User: The surface this nanobody covers is mostly loops, with a little strand, on a MOSC domain-containing protein from Propionibacteriaceae.

Target sequence: MVRLEHVCVVHEILPDAGRVGRTGIDKRPVDGPVEVGPLQVVGDTICDTTHHGGRFRAVYVVSDEDAAVVETLLTRTPGAPAFPVEVPARMREVPVGTSEASRERTPGVPDRTPPVGWMGENFRVSGVSMSEVLLGERWRIGDVEIAFTEPRVPCATFQRWVGEESWVRRFADLGHPGALAEVITPGTVRAGLPVEVVHRPAHGLSIGEAFRPAMPADKAAEFLATYAPADIQPDMLKKARAAVNRSPGA

Starting nanobody: QVQLVESGGGLVQAGGSLRLSCAASGFTFSDDNMYWYRQAPGKEREWVAAIDASGSDTRYADSVKGRFTISRDNAKNTVYLQMNSLKPEDTAVYYCNVVVLLEGTRAKRYWGQGTQVTVSA

Predicted complex (target, then binder):
Amino acid sequence: MVRLEHVCVVHEILPDAGRVGRTGIDKRPVDGPVEVGPLQVVGDTICDTTHHGGRFRAVYVVSDEDAAVVETLLTRTPGAPAFPVEVPARMREVPVGTSEASRERTPGVPDRTPPVGWMGENFRVSGVSMSEVLLGERWRIGDVEIAFTEPRVPCATFQRWVGEESWVRRFADLGHPGALAEVITPGTVRAGLPVEVVHRPAHGLSIGEAFRPAMPADKAAEFLATYAPADIQPDMLKKARAAVNRSPGA
Amino acid sequence: QVQLVESGGGLVQAGGSLRLSCAASGFTFSDDNMYWYRQAPGKEREWVAAIDASGSDTRYADSVKGRFTISRDNAKNTVYLQMNSLKPEDTAVYYCNVVVLLEGTRAKRYWGQGTQVTVSA
Repeated sequence: MVRLEHVCVVHEILPDAGRVGRTGIDKRPVDGPVEVGPLQVVGDTICDTTHHGGRFRAVYVVSDEDAAVVETLLTRTPGAPAFPVEVPARMREVPVGTSEASRERTPGVPDRTPPVGWMGENFRVSGVSMSEVLLGERWRIGDVEIAFTEPRVPCATFQRWVGEESWVRRFADLGHPGALAEVITPGTVRAGLPVEVVHRPAHGLSIGEAFRPAMPADKAAEFLATYAPADIQPDMLKKARAAVNRSPGA
Repeated sequence: QVQLVESGGGLVQAGGSLRLSCAASGFTFSDDNMYWYRQAPGKEREWVAAIDASGSDTRYADSVKGRFTISRDNAKNTVYLQMNSLKPEDTAVYYCNVVVLLEGTRAKRYWGQGTQVTVSA
């Protein structure tokens, strides 16, 4: 059974060395109801609308199963700095005068488990790998319905936030990126709600397959036949077309 | 000091049209999604339309789809709602809003003061 374990919203908008200069990547779980709007989770924001915004990128979903695999990439050196409680120097810069008083207790724990929300996710779920979820698959959670649009592509902000060597490449190679979704029906969610799968598209193209350098050509063709181009995330449209063109008999 | 100022409301007969405007200031308008909501007397505020930062992605509540069009002009920091084929049930105060990213603070939702739309039978 798939379950919404946590709902995460921006804890603090941080400075970032990237083009936009700021990021909402530090997300933390909240108790109680959270509004899910037509283009974003309320209490979340998308700092780089060129790469991370728009209707196709309203919600980022990561499962506990995916997070556990991605966590194997994190350095486990004794005495090393724990997963960040403060803005990392690599994001830029200015020491915060109150950092000790606001320090969280998760960093520096012996198991070195990063906190929920550390990948920038809005929804942390259990009972599925997001890589097995299909493009266009629809989930109902309380009053809200979402449809999955693309895998989460790792970015420079994510690499700066995590601070691990070659993170973007290593994260991509694992194939557990989580998934972005558009909001079909806005509403309210809270942690603990069951997830109902209300539609699985017949094309069979999964988030994991869509994340690979090349999609399976026959599934890409079925995906393209299922949706109008305007209803497909532009990068997925381009990638699916490329897959079909490389395999003319498919 | 985020400010949102709606205008263009008024009284119109059923079947008529109105165009609402929302002038925005105090944030980087071109970075943020913009929304229209409405609230009829005695009812909860409900979502009407949404537009992403670029203006290319739009969303509509089922009750207005095909009749209302949201648009934006990022050079003028203004979002619009073109309302056609108006019905008495469209009578409400219409609000624009934005969820703004502020460095060093959590994201926060801001509302305009609203503009009254009244549709007579």

How does the binder sit there?

Expert: All structures and outcomes here are inferred by computation, not observed. Numbering runs sequentially along each chain, without an antibody scheme. The binder's CDR1 reaches target Arg22 and Pro38 to Gln40, CDR2 meets Pro38, Leu39 and Arg55, and CDR3 runs alongside Ile13. Replacements are always in the binder, and each variant is compared with the parent sequence, the best so far.

User: What do p.Asn33Gly, p.Ala50Val and p.Leu101Tyr, one in each CDR, do together?

Expert: The variant ranks far worse and has no reliable predicted placement. In the parent sequence, Asn33 hydrogen-bonds to target Gln40, Ala50 rests against Pro38 and Leu39, and Leu101 against Ile13 and Thr45. Losing the amide or enlarging either hydrophobic side chain could be responsible.

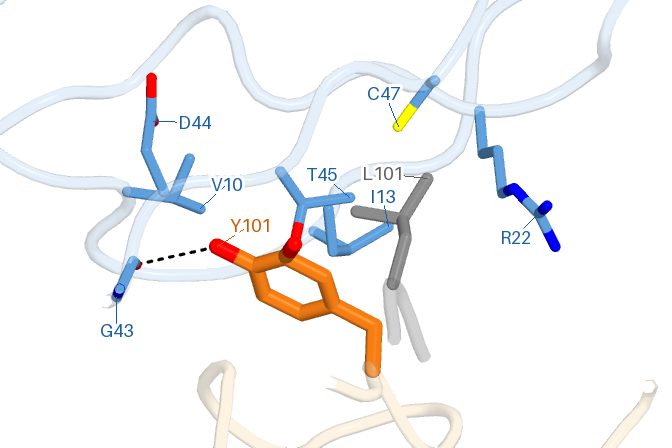
Binder p.Leu101Tyr near target Ile13, Arg22 and Thr45, with the old side chain gray, the new one orange and target residues blue. Here and below, any dashes link polar atoms that lie close in one sampled model; the text counts only contacts that most of the models share.

User: What about p.Asp31Glu in CDR1?

Expert: It ranks about the same, so the parent sequence stays. Either acid forms a salt bridge with target Arg22, which seems to accommodate both lengths.

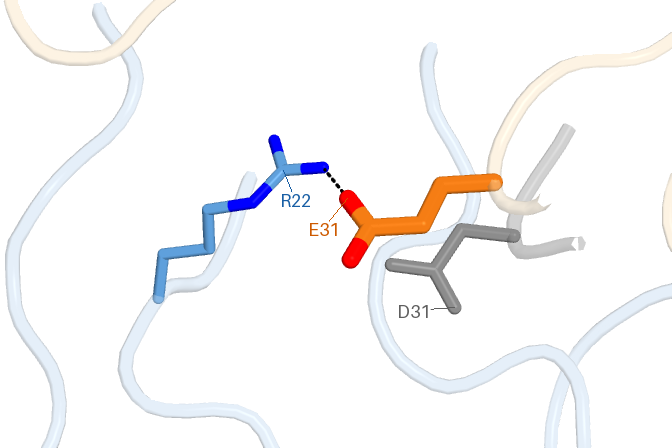
Binder p.Asp31Glu beside target Arg22.

User: And p.Glu103Leu with p.Lys108Glu, both in CDR3?

Expert: This pair ranks far better and becomes the parent sequence. Glu103 touches only target Pro15, whereas leucine also reaches Ile13, Leu14 and Arg22. Position 108 has no lasting target contact with either charge. Broader hydrophobic packing might help, but so might the charge reversal, and the two are not separated.

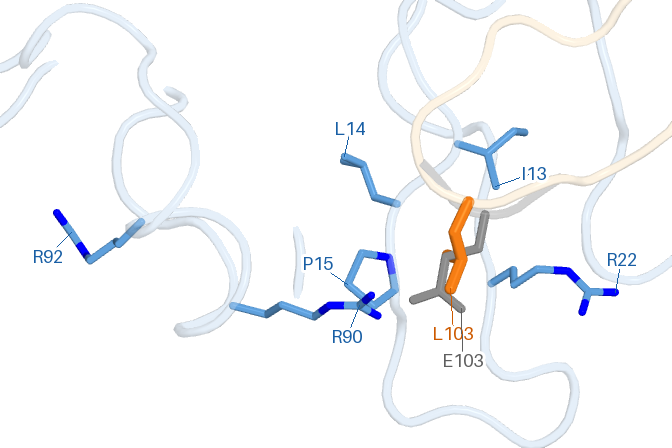
Binder p.Glu103Leu near target Ile13, Leu14, Pro15 and Arg22.

User: How do p.Asp31Glu, p.Val100Pro and p.Leu103Glu fare?

Expert: They rank better, and all are carried forward alongside Glu108. Glu31 keeps the salt bridge to target Arg22 and adds contact with Thr50. Glu103 retains Pro15 and Arg22 but gives up Ile13 and Leu14, so leucine is not essential there. Neither valine nor proline at 100 steadily touches the target. Proline may stiffen CDR3, though no single replacement can take the credit.

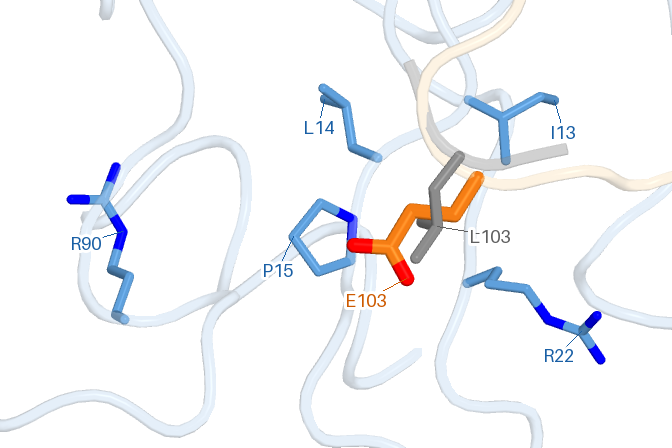
Binder p.Leu103Glu near target Ile13, Leu14, Pro15 and Arg22.

User: What happens with p.Asn33Ile and p.Tyr35Arg in CDR1?

Expert: The result ranks far worse. Both original residues hydrogen-bond to target Gln40, and neither replacement does. Arg35 also lacks the tyrosine's contact with Pro38 and Leu39, while binder Ala50 loses Pro38 and Ala107 loses Gly43. A flexible, charged chain probably substitutes poorly for a ring here, although Ile33 may share the blame.

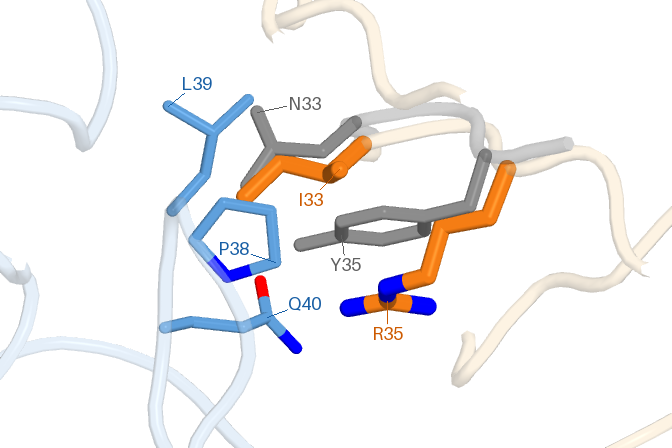
Binder p.Asn33Ile and p.Tyr35Arg by target Pro38, Leu39 and Gln40.

User: What does p.Arg109Gln do, late in CDR3?

Expert: It ranks better, giving a new parent sequence. Glutamine stays against target Val42 but gives up arginine's salt bridge with Glu35. Binder Tyr35 also loses Leu39, and Ala107 loses a backbone hydrogen bond to Gly43. The contacts do not explain the gain, but a modelled salt bridge clearly need not mean a higher rank.

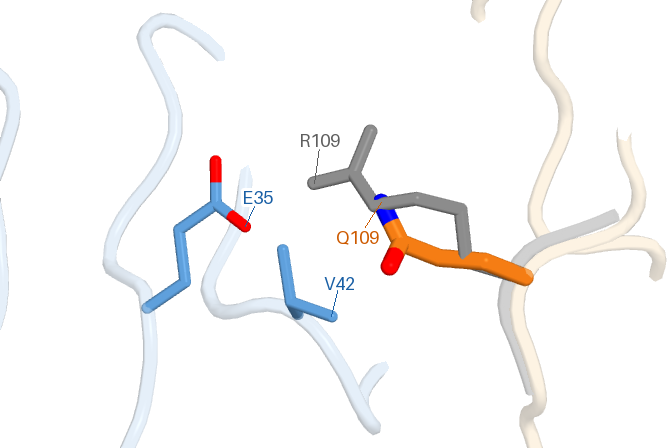
Binder p.Arg109Gln near target Glu35 and Val42.

User: How about p.Asp32Ile, p.Ile51Val and p.Ala107Val, across the three CDRs?

Expert: Together they rank far worse. Ile32 cannot make aspartate's hydrogen bond to target Thr45. Val107 trades alanine's contact with Thr45 for Ile13, and binder Leu101 stops packing against Arg22. Position 51 only grazes Leu39 either way. Disruption around Thr45 is a plausible cause, through lost polarity, added bulk or both.

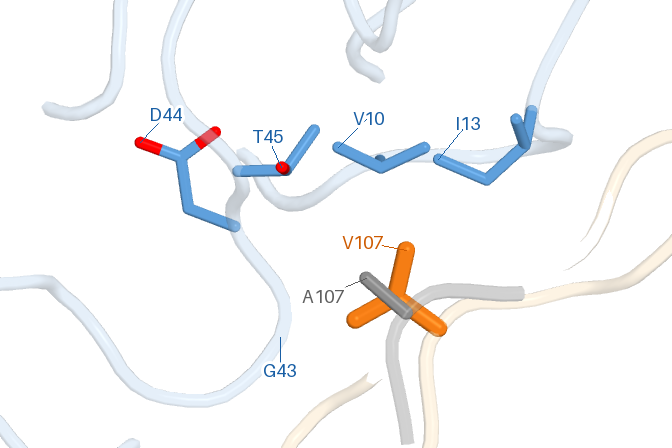
Binder p.Ala107Val among target Val10, Ile13, Gly43, Asp44 and Thr45.

User: And p.Tyr35Phe with the CDR2 replacements p.Ile51Leu and p.Ser54Thr?

Expert: The ranking is essentially unchanged, and none is kept. Phe35 loses the hydrogen bond to target Gln40 but lies against Pro38, Leu39 and Gln40, suggesting that the ring matters more than its hydroxyl. Position 51 still just brushes Leu39, and 54 makes no stable contact.

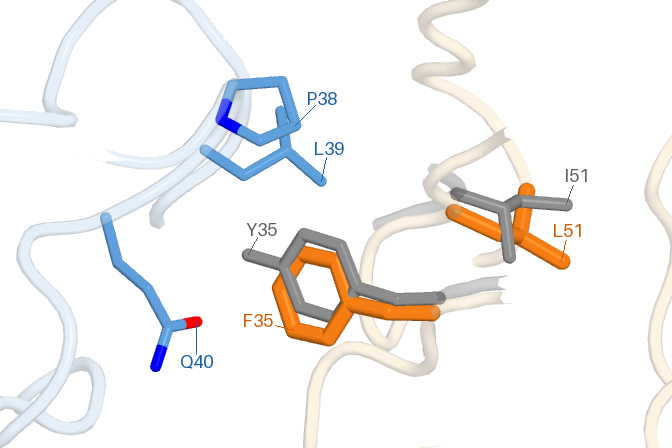
Binder p.Tyr35Phe and p.Ile51Leu near target Pro38, Leu39 and Gln40.

User: What comes of p.Tyr35Arg with p.Asp52Tyr in CDR2?

Expert: That combination ranks far worse. Arg35 hydrogen-bonds to target Gln40 this time, but again loses Pro38. Where Asp52 hardly reaches the target, tyrosine contacts Leu39, Gly54 and Arg55 and hydrogen-bonds to the Arg55 backbone. Binder Asp57 loses its own hold on Arg55, and Ala50 loses Pro38. The new ring may simply displace existing contacts, and Arg35 remains suspect.

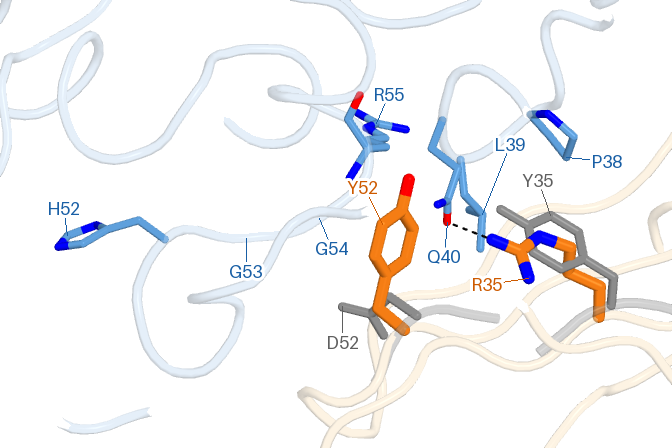
Binder p.Tyr35Arg and p.Asp52Tyr near target Pro38 to Gln40, Gly54 and Arg55.

User: What about p.Ala50Leu in CDR2?

Expert: It ranks far worse, with no dependable binding arrangement predicted. Alanine's methyl group sits against target Pro38 and Leu39, apparently with little room to spare. That would also fit the earlier variant containing Val50.

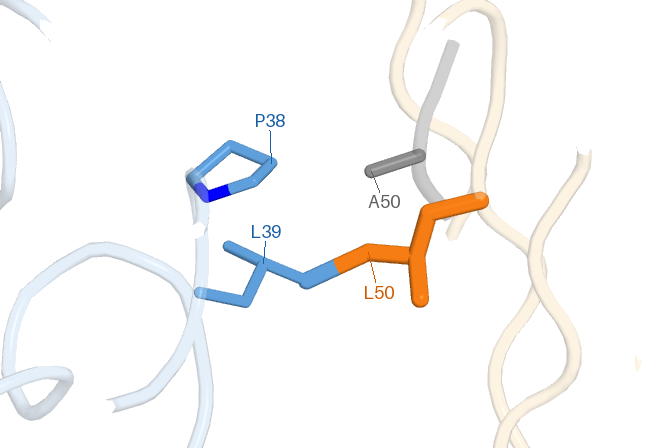
Binder p.Ala50Leu beside target Pro38 and Leu39.

User: And p.Ser56Thr in the same loop?

Expert: It ranks level with the parent sequence, which stays. Neither residue makes a persistent target contact, so the extra methyl probably has little to affect.

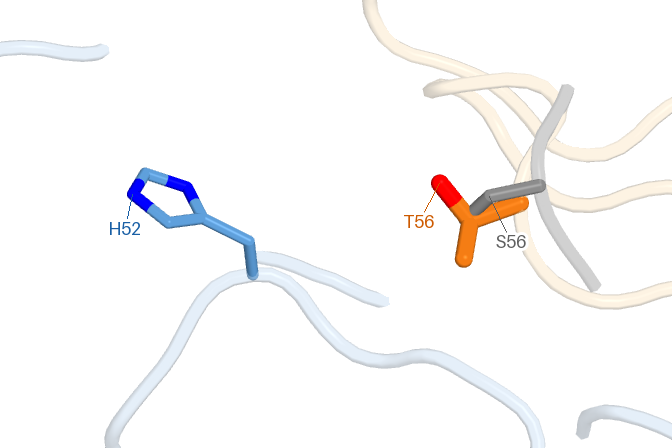
Binder p.Ser56Thr with target His52.

User: How does p.Arg59Phe in CDR2 do with p.Gly104Asn and p.Gln109Leu in CDR3?

Expert: The three rank far worse. Phe59 keeps target Pro38 and Leu39 and adds Arg55, Asn104 preserves the backbone hydrogen bond to Ile13, and Leu109 still meets Val42. Elsewhere, binder Tyr35 gains hydrogen bonds to the Leu39 and Gln40 backbone, and Asp52 gains contact with Leu39. However, Ala50 loses Leu39, and Asp57 and Leu101 lose their hydrogen bonds to Arg55 and Arg22, respectively. The interface seems to shift, with no single cause identifiable.

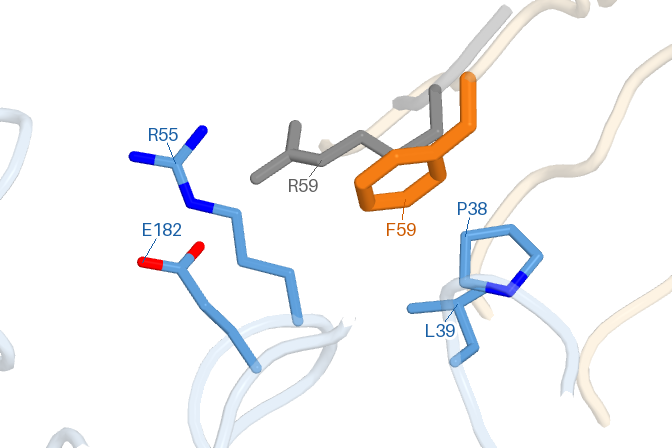
Binder p.Arg59Phe near target Pro38, Leu39 and Arg55.

User: What does p.Thr105Val in CDR3 do?

Expert: This replacement ranks far worse. The backbone hydrogen bond to target Ile13 survives, but binder Leu101 no longer nestles against Ile13 or Arg22, and Glu103 loses Arg22. Valine resembles threonine in shape, so the hydroxyl may help hold the loop in position.

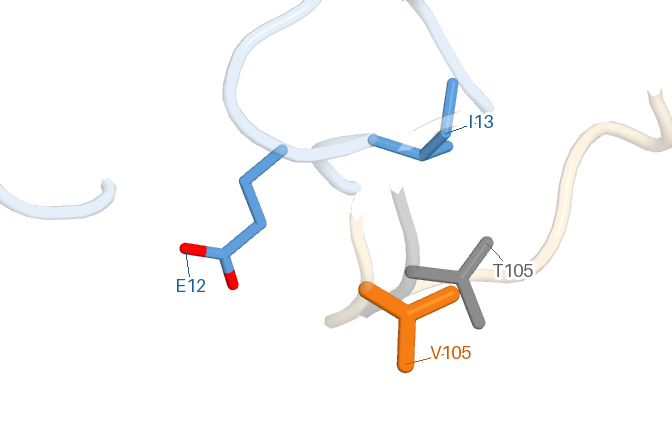
Binder p.Thr105Val beside target Glu12 and Ile13.

User: And p.Asp52Asn, p.Arg106Lys and p.Gln109Arg?

Expert: They rank worse. Positions 52 and 106 remain marginal, skimming target Leu39, Gly53 and Gly54, and Val10 and His11, respectively. Arg109 regains the Glu35 salt bridge but leaves Val42, while binder Leu101 loses Ile13 and Ala107 loses Asp44. This agrees with the earlier preference for glutamine, although the other replacements may contribute.

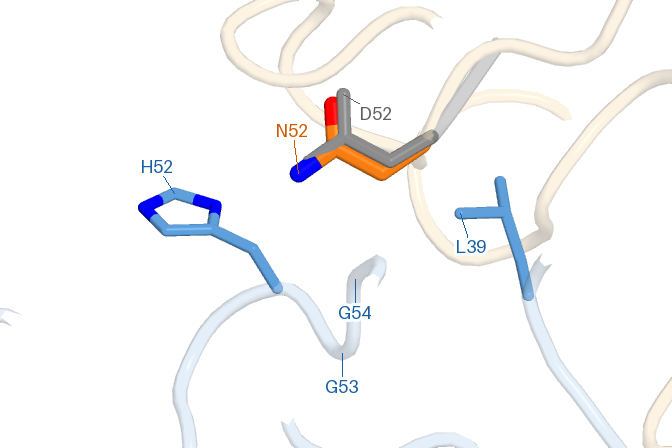
Binder p.Asp52Asn near target Leu39, Gly53 and Gly54.

User: Which design ranks best overall?

Expert: The one carrying p.Asp31Glu, p.Val100Pro, p.Lys108Glu and p.Arg109Gln. It ranks far better than the start, and its interface is predicted with confidence.

Final nanobody: QVQLVESGGGLVQAGGSLRLSCAASGFTFSEDNMYWYRQAPGKEREWVAAIDASGSDTRYADSVKGRFTISRDNAKNTVYLQMNSLKPEDTAVYYCNVVPLLEGTRAEQYWGQGTQVTVSA

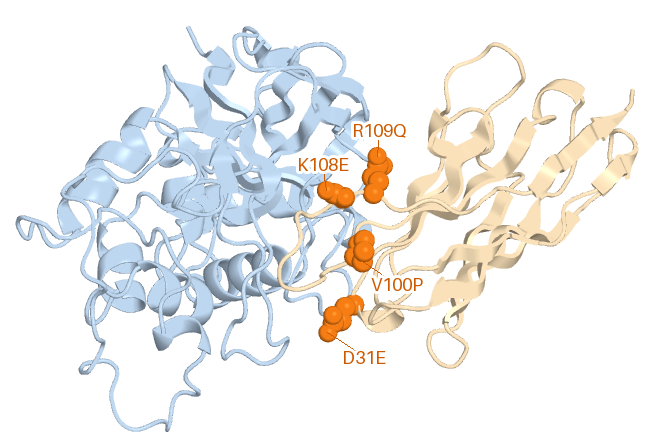
The final complex, with the target pale blue, the binder pale orange and side chains differing from the start as orange spheres.

User: What does this target want from a binder?

Expert: Around target Pro38 to Gln40, the predictions favor a small residue at binder position 50 and an aromatic ring at 35, with Asn33 bonding to Gln40 and Trp47 and Arg59 adding packing. Target Arg22 pairs with either acid at 31, Thr45 with binder Asp32, and Arg55 with binder Asp57.

In CDR3, they favor backbone hydrogen bonds from Gly104 and Thr105 to target Ile13, with Leu101 and the compact Ala107 fitted nearby. Glutamine is preferred to arginine at 109. Pro100 and Glu108 come with improvements, though neither is assessed alone.

The clearest things to avoid are bulk at 50 and loss of the hydroxyl at 105. Arginine at 35 also looks unfavorable, though it appears only in combinations.